# A nanobody against the strands of a DUF2187 protein

How does a binder grip a surface of β-strands where valines, methionines and aromatic rings lie among charged residues? Burying the nonpolar groups pays, but any polar group stripped of water needs a new partner. That is the problem posed by this DUF2187 domain-containing protein from Bacillales.

Target sequence: MSVNEFFDWKINLDDELYAVIDEKARKMVVMGDFMELTAVLWLDRNDVLQLKPTWDCVISIDDATKQITIRSAASLNMKEEC

Starting nanobody: DVQLVESGGGVVQPGGSLRLSCVASGYTISIAAIGWYRQAPGKEREKVAHIYDKTPPEYADSAKGRFTISRDESKNTVYLQMNSLRPEDTAAYYCRAFSIQDLTFYWGQGTLVTVSS

Modelled complex:
């Protein structure tokens, strides 16, 4: 797991996932191996965190601690799909 | 709009070296990830190497130990240093970049690498 800060949120990623953050654009993308787009996160105009998963991933959200965990379904050897 | 132009391809003997360049133009400050792919005639395009802003570069197994990806200080040019070249490295090499600002992937037009005796 790696921890990536995005404004006041902490985004925890599986080891094979990578974050690209552009705070000026208020966007974060999560990529898998070789630039495979896994999820997009952004803050809307009301500073509410938005999240759009794209592929097989497992997402858990803890709003009280402002943490999100994103895992690849393949990494978990699970049949769940996003 | 982002444009990518590859250069540095050519003909080289086995065991030789080449350095490819990929120059990004347009709105380059938004390029978050950039990398190299290759396609041999009659084969599917395959990944080679990728460089990200804040993490170590990533390599395909076929490239590990022989190829090195790097990015210049302006972040508008990416290089692929190819050493110990083999005939199976013969391919068109393409760079690919992701712009986080417009959430779009861009491809270059490619540069040809031929490794033969």
């Amino acid at each position: 797991m790696s921890v990536n800060e995005f404004f006041d949120w902490k985004i925890n990623l599986d080891d094979e996932l990578y974050a690209v953050i552009d705070e000026k654009a208020r966007k974060m993308v999560v990529m898998g191996d070789f630039m495979e787009l896994t999820a997009v996160l952004w803050l809307d105009r009301n500073d509410v965190l938005q999240l759009k998963p794209t592929w097989d991933c497992v997402i858990s959200i803890d709003d009280a601690t402002k943490q999100i965990t994103i895992r690849s379904a393949a990494s978990l050897n699970m049949k769940e799909e996003c | 709009d982002v444009q990518l132009v590859e250069s540095g391809g050519g003909v080289v003997q086995p065991g030789g070296s080449l350095r490819l360049s990929c120059v990004a133009s347009g709105y380059t400050i938004s390029i978050a990830a950039i990398g190299w792919y290759r396609q041999a005639p009659g084969k599917e395009r395959e990944k080679v190497a990728h460089i990200y802003d804040k993490t170590p570069p990533e390599y395909a197994d076929s490239a590990k130990g022989r190829f090195t990806i790097s990015r210049d200080e302006s972040k508008n040019t990416v290089y692929l240093q190819m050493n110990s070249l083999r005939p199976e490295d013969t391919a068109a090499y393409y760079c690919r970049a992701f712009s986080i600002q417009d959430l779009t992937f861009y491809w270059g037009q490619g540069t040809l690498v031929t490794v033969s005796s």

All structures and binding effects here are computed predictions, not laboratory measurements. Numbering runs sequentially along each chain, with no antibody scheme. Every change is in the nanobody, and each mutant is built on and compared with the reference, the best design so far.

## The CDR loops along the target strands

We begin with p.Ile100Val in CDR3, where isoleucine contacts target Val20, Ile21, Asp22, Lys27, Met28 and Val29. Predicted binding is essentially unchanged, so the starting design remains the reference. Valine gives up target Ile21 and Met28, which apparently contribute little.

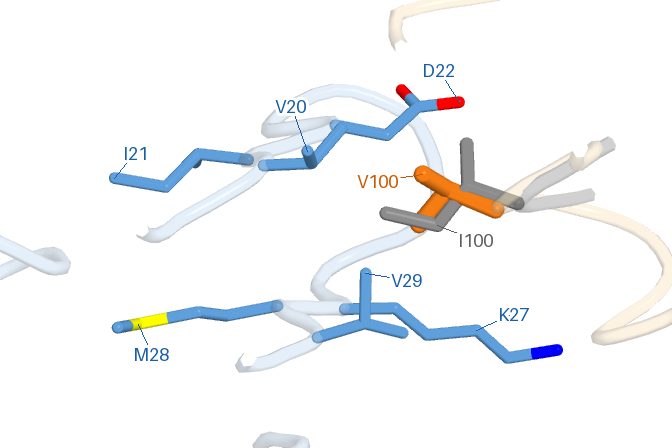
The p.Ile100Val change near target Val20, Asp22, Lys27 and Val29, with the old side chain gray, the new one orange and target residues blue. Dashes in these pictures mark polar contacts in a single prediction; the text follows the consensus of the predictions, so the two can differ.

In p.Ala33Val + p.His50Val + p.Gln101Ala, the original alanine touches target Met35, the histidine Phe34 and Met35, and the glutamine makes a backbone hydrogen bond to Lys27. This mutant is predicted to bind more tightly and becomes the reference. Val33 additionally reaches target Met31, while Val50 and Ala101 preserve the old contacts and Tyr52 stops packing against target Met35. Better nonpolar coverage may explain the gain, though no change is isolated.

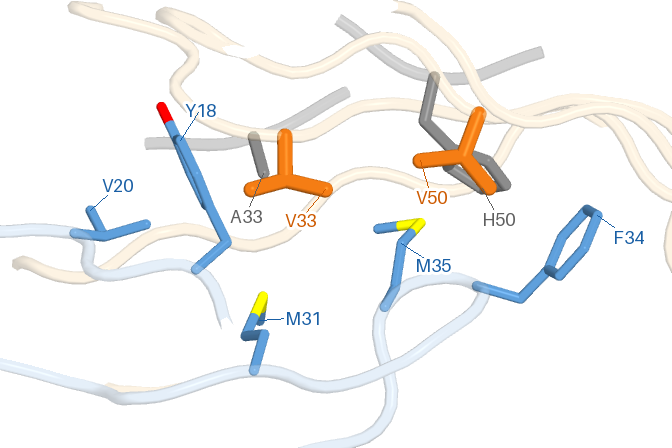
The p.Ala33Val + p.His50Val changes beside target Met31, Phe34 and Met35.

Next is p.Tyr52Leu + p.Glu58Ile + p.Phe105Ile. Tyr52 rests on target Tyr18, Glu58 on target Asp33 and Phe34, and Phe105 on target Met31, Met35 and Leu37. Predicted binding is greatly reduced. No reliable pose emerges, perhaps because two rings and two hydrogen bonds to the target Phe34 backbone are lost together.

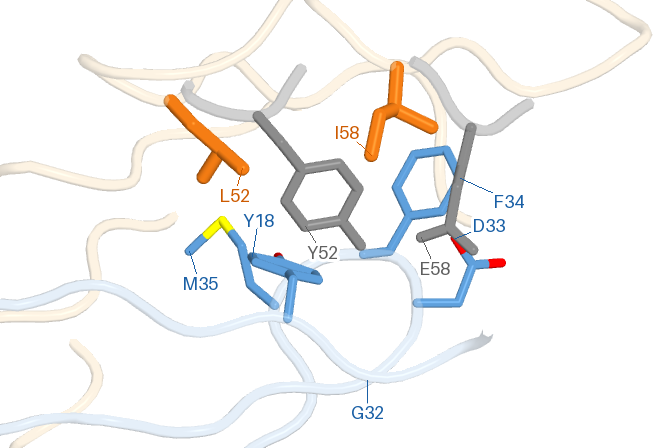
The p.Tyr52Leu + p.Glu58Ile changes with target Tyr18, Asp33 and Phe34.

In CDR2, p.Asp53Asn alters a residue with a backbone hydrogen bond to target Tyr18. Expected affinity stays about level, and Asp53 is retained. Asparagine makes no persistent contact and Ala32 leaves target Val20, so neither interaction seems essential.

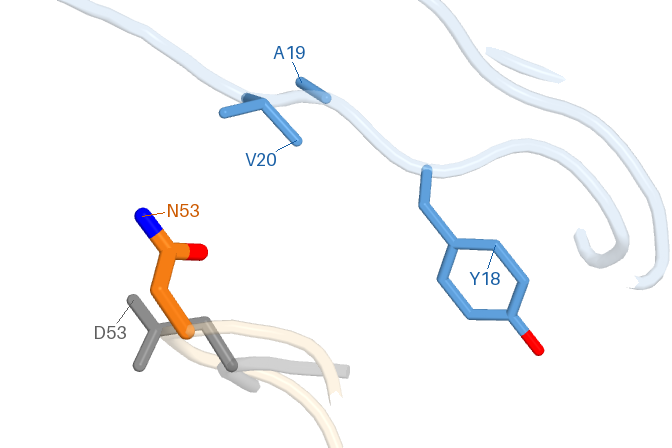
The p.Asp53Asn change near target Tyr18, Ala19 and Val20.

With p.Ser99Leu, a CDR3 serine lacking any consistent target contact grows larger. Predicted binding is much the same, and serine stays. Leucine finds no partner either, and contact shifts around target Tyr18 and Val20 appear inconsequential.

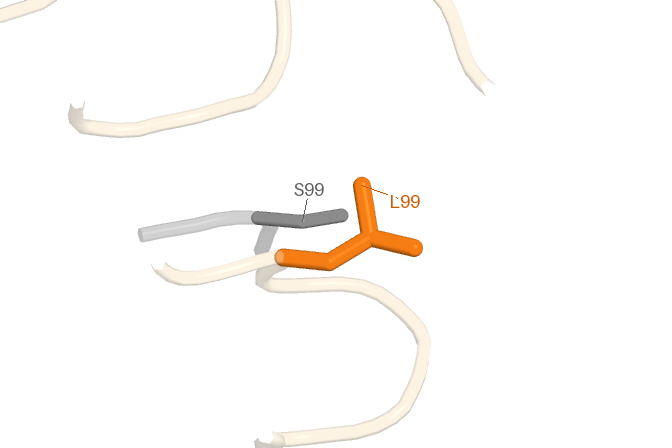
The p.Ser99Leu change, with no target residue near enough to draw.

## CDR3 and its neighbours over the nonpolar patch

The mutant p.Asp53Ser + p.Phe98Leu replaces the aspartate bonded to target Tyr18 and a ring lying across target Val29 and Met31. It is predicted to bind more weakly. Ser53 only grazes the target, and both Leu98 and Phe105 lose target Met31. Uncovering that methionine is a plausible cause, although the serine may contribute.

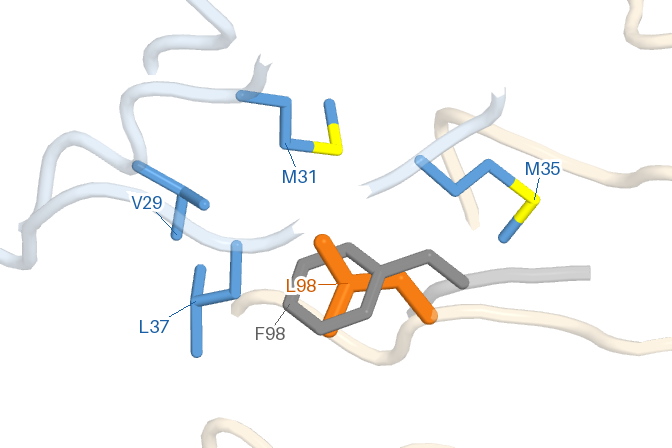
The p.Phe98Leu change over target Val29, Met31, Met35 and Leu37.

In p.Ala32Leu + p.Arg96Ile + p.Phe98Ser, the old residues touch target Val20, Met35, and the Val29 and Met31 pair, respectively. The combination is predicted to destabilize the complex severely. The nanobody cannot be placed with confidence; crowding at position 32 or loss of either large side chain could be responsible.

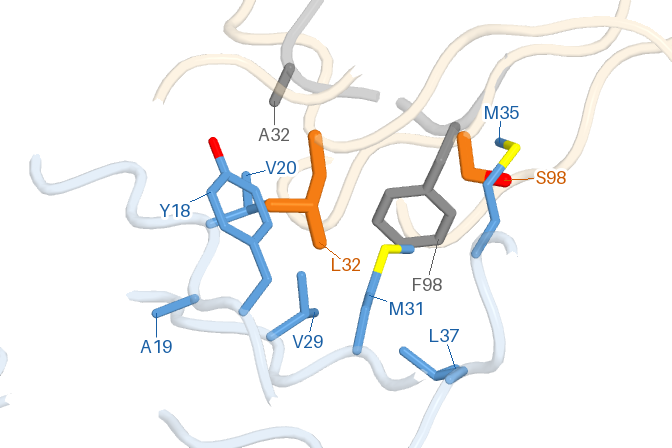
The p.Ala32Leu + p.Phe98Ser changes, laid onto the reference pose, near target Val20, Val29 and Met31.

Now take p.Val50Asn + p.Ile100His. Val50 sits against target Phe34 and Met35, while Ile100 spans the strands bearing target Val20 and Val29. Expected affinity falls sharply. There is no dependable pose, but both changes put polar groups where they would probably shed water without compensation.

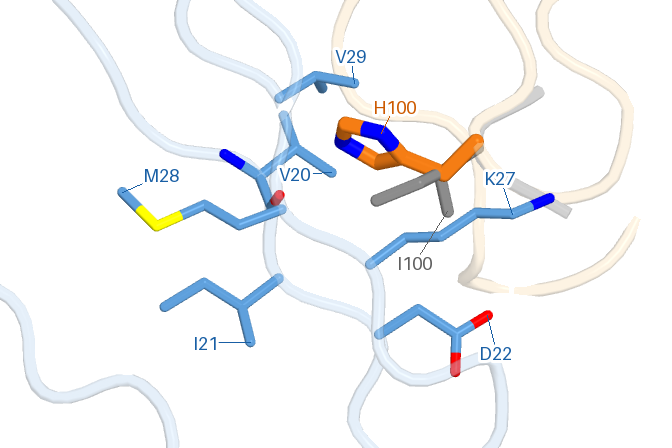
The p.Ile100His change, overlaid on the reference pose, near target Val20, Asp22, Lys27 and Val29.

The mutant p.Phe98Gly + p.Ile100Pro + p.Leu103Lys changes two residues covering target Val29 and a leucine touching target Lys27 and Val40. It is predicted to bind far more weakly. No convincing complex forms, plausibly because CDR3 loses much of its nonpolar surface while glycine and proline alter its shape.

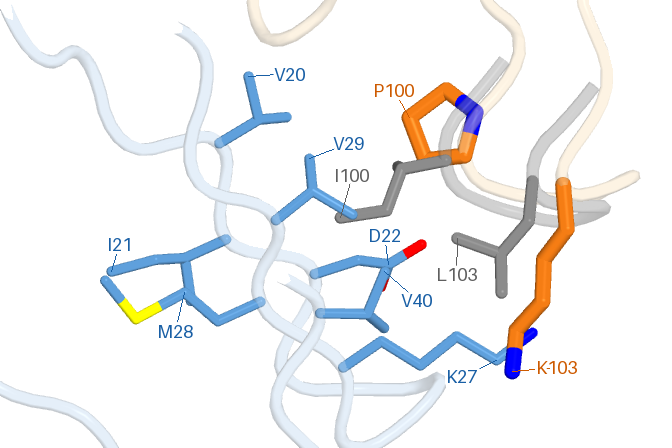
The p.Ile100Pro + p.Leu103Lys changes with target Val20, Lys27, Val29 and Val40.

## The flanks at target Tyr18 and Lys27

With p.Asp53Tyr, a ring replaces the aspartate whose backbone bonds to target Tyr18. This is expected to reduce affinity. Tyr53 keeps the bond, but Lys54 loses its own and Leu103 leaves target Lys27, suggesting that the bulk disturbs how the nanobody sits.

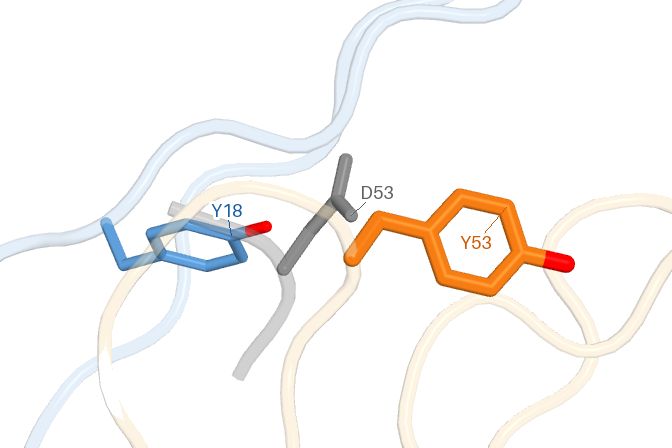
The p.Asp53Tyr change beside target Tyr18.

Both flanks change in p.Lys54Met + p.Thr55Trp + p.Leu103Glu. Lys54 and Thr55 engage target Tyr18, and Leu103 lies against target Lys27 and Val40. Predicted binding is drastically reduced. With no trustworthy pose, a bulky tryptophan and a charge beside target Val40 are both suspects.

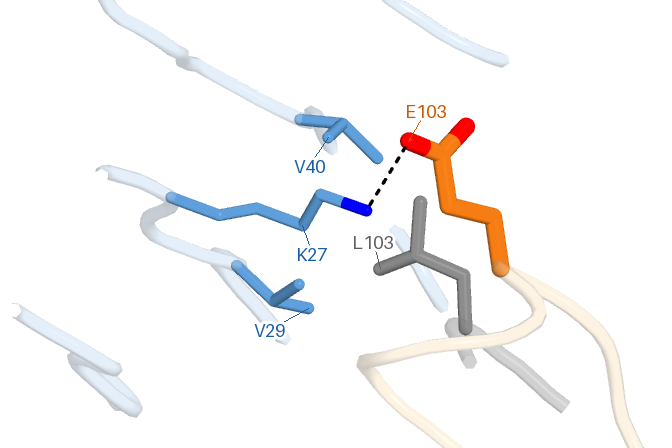
The p.Leu103Glu change near target Lys27, Val29 and Val40.

In p.Ile34Val + p.Leu103Lys, that leucine changes alongside an isoleucine that only brushes target Met35. The pair is predicted to destabilize the complex greatly. The pose is unresolved, but lysine would bring positive charge toward target Lys27 and cover Val40 poorly, making it the likelier cause.

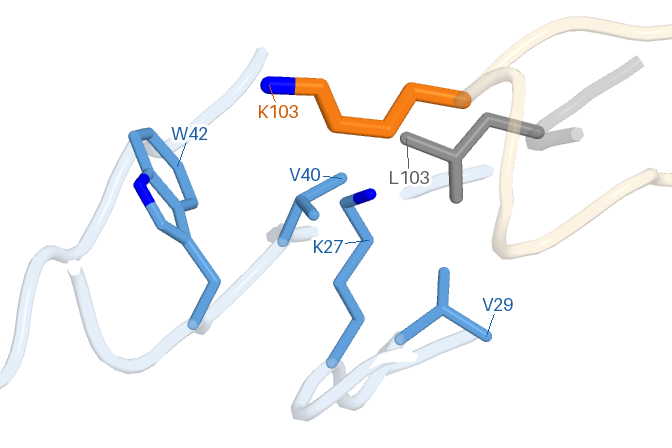
The p.Leu103Lys change among target Lys27, Val29, Val40 and Trp42.

## CDR3 from base to tip

The single change p.Arg96Gly removes a side chain that leans on target Met35. It is expected to reduce affinity severely, and no credible pose remains. One packing contact hardly explains so much; arginine may also brace the base of CDR3, which glycine would loosen.

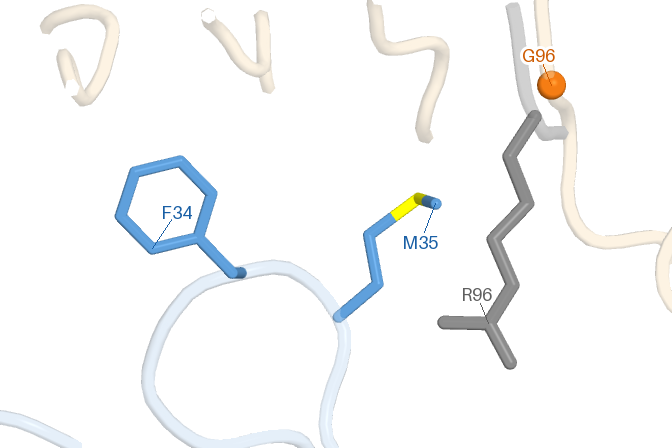
The p.Arg96Gly change beside target Phe34 and Met35.

In p.Ala97Val + p.Phe98Met, the alanine scarcely reaches target Met35 and the ring covers target Val29 and Met31. Predicted binding is reduced. Both replacements keep those contacts, though Ala32 loses target Val20 and Ile100 loses target Ile21. The contacts give no clear explanation; flexible methionine may fill the space less well than a ring.

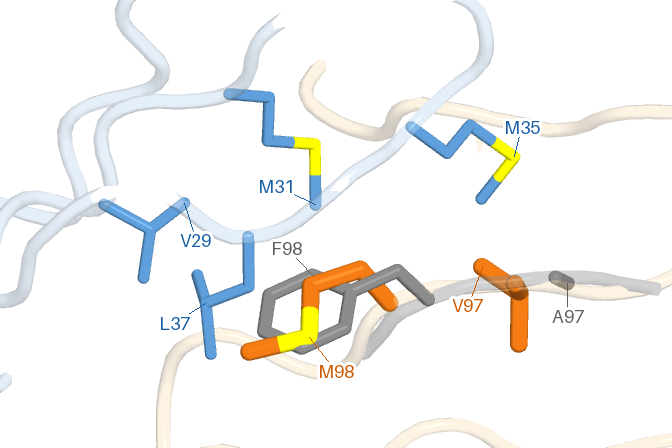
The p.Ala97Val + p.Phe98Met changes over target Val29, Met31 and Met35.

We return to p.Ile100Val, now alongside Val33, Val50 and Ala101, with isoleucine still touching target Val20 to Asp22 and Lys27 to Val29. Here it is expected to enhance affinity, and the mutant becomes the reference. Valine again releases target Ile21 and Met28, while Val33 takes over target Val20 from Ala32. Since the same change is neutral in the starting design, its benefit probably depends on the surrounding residues.

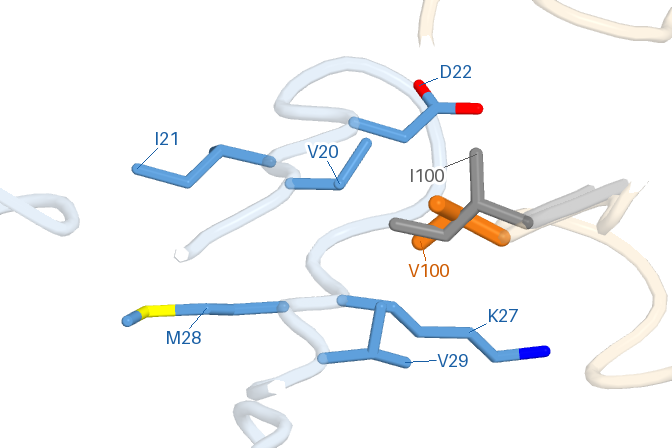
The p.Ile100Val change against target Val20, Asp22, Lys27 and Val29.

## The target segment from Met31 to Leu37

With p.Glu58Gly we remove a glutamate that touches target Asp33 and Phe34 and hydrogen-bonds to the latter's backbone. Predicted binding is about the same, so Glu58 stays. Glycine barely reaches target Phe34, and Arg96 settles against target Met35. Relief of repulsion from target Asp33 may offset the lost bond.

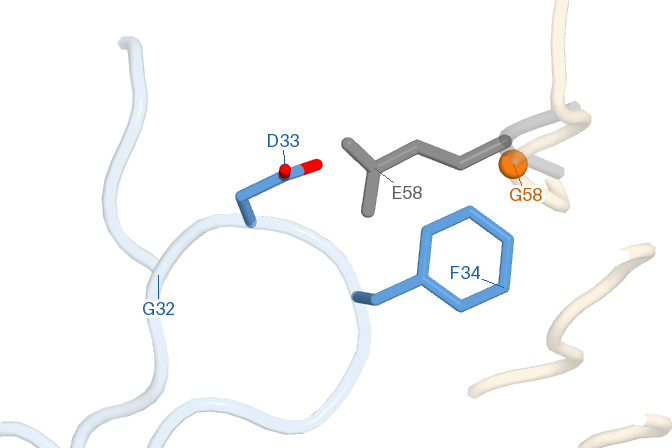
The p.Glu58Gly change near target Gly32, Asp33 and Phe34.

The change p.Phe105Met replaces a ring lying on target Met31 and Met35. This mutant is predicted to bind more weakly. Met105 holds only target Met35, and added contacts from Ala32, Val33 and Arg96 apparently cannot make up for the ring's broad, rigid face.

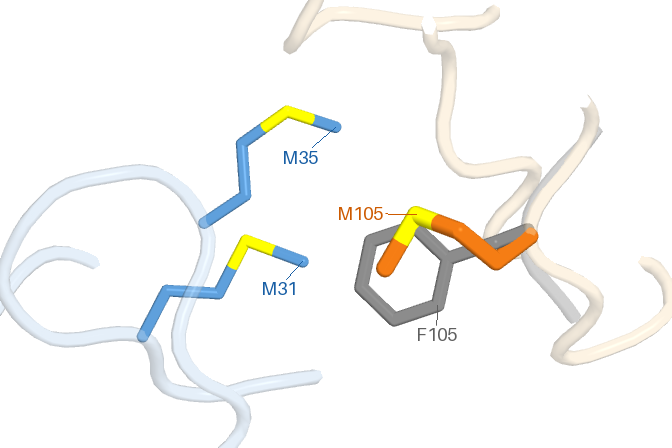
The p.Phe105Met change against target Met31 and Met35.

In p.Ile34Val + p.Phe105Tyr, the same ring gains a hydroxyl, and the isoleucine skimming target Met35 shrinks. The pair is predicted to stabilize the complex and is kept. Tyr105 packs against target Met35 and hydrogen-bonds to the backbone of Met35 and Leu37. It too gives up target Met31, so that loss alone is unlikely to explain the methionine result. Salt bridges appear from Lys47 to target Asp33 and from Arg96 to target Glu36. Val34 remains peripheral, so the new polar contacts are a plausible explanation, though neither change is tested alone.

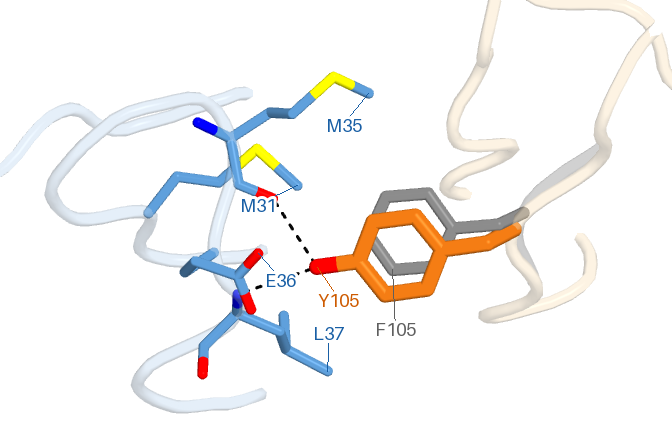
The p.Phe105Tyr change with target Met31, Met35, Glu36 and Leu37.

## The whole interface

The best design carries p.Ala33Val + p.Ile34Val + p.His50Val + p.Ile100Val + p.Gln101Ala + p.Phe105Tyr. It is predicted to bind far more tightly than the starting nanobody, with moderate confidence in the modelled interface.

Final sequence: DVQLVESGGGVVQPGGSLRLSCVASGYTISIAVVGWYRQAPGKEREKVAVIYDKTPPEYADSAKGRFTISRDESKNTVYLQMNSLRPEDTAAYYCRAFSVADLTYYWGQGTLVTVSS

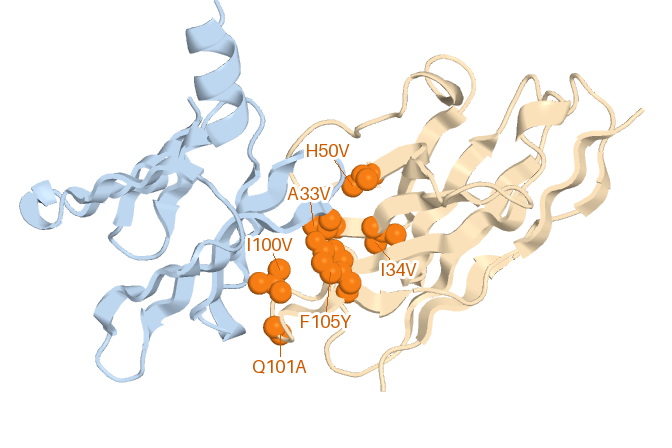
The final complex, with the target pale blue, the nanobody pale orange and side chains that differ from the start as orange spheres.

The predictions favor compact valines at binder positions 33, 50 and 100, covering target Val20, Val29, Met31, Phe34 and Met35. Beside them they favor a phenylalanine ring at 98, leucine at 103 against target Val40, and tyrosine at 105, which both packs and satisfies target backbone groups. Arg96 and Lys47 pair with the target's acids, while Tyr52 combines packing on target Tyr18 with a hydrogen bond to the target backbone.

Binder positions 58 and 99 tolerate the single changes tried, and 53 accepts asparagine. The predictions disfavor glycine at 96, tyrosine at 53 and methionine at 105. On the less direct evidence of combined changes, they also argue against removing the ring at 98, charging position 103, or putting polar side chains at 50 and 100 together.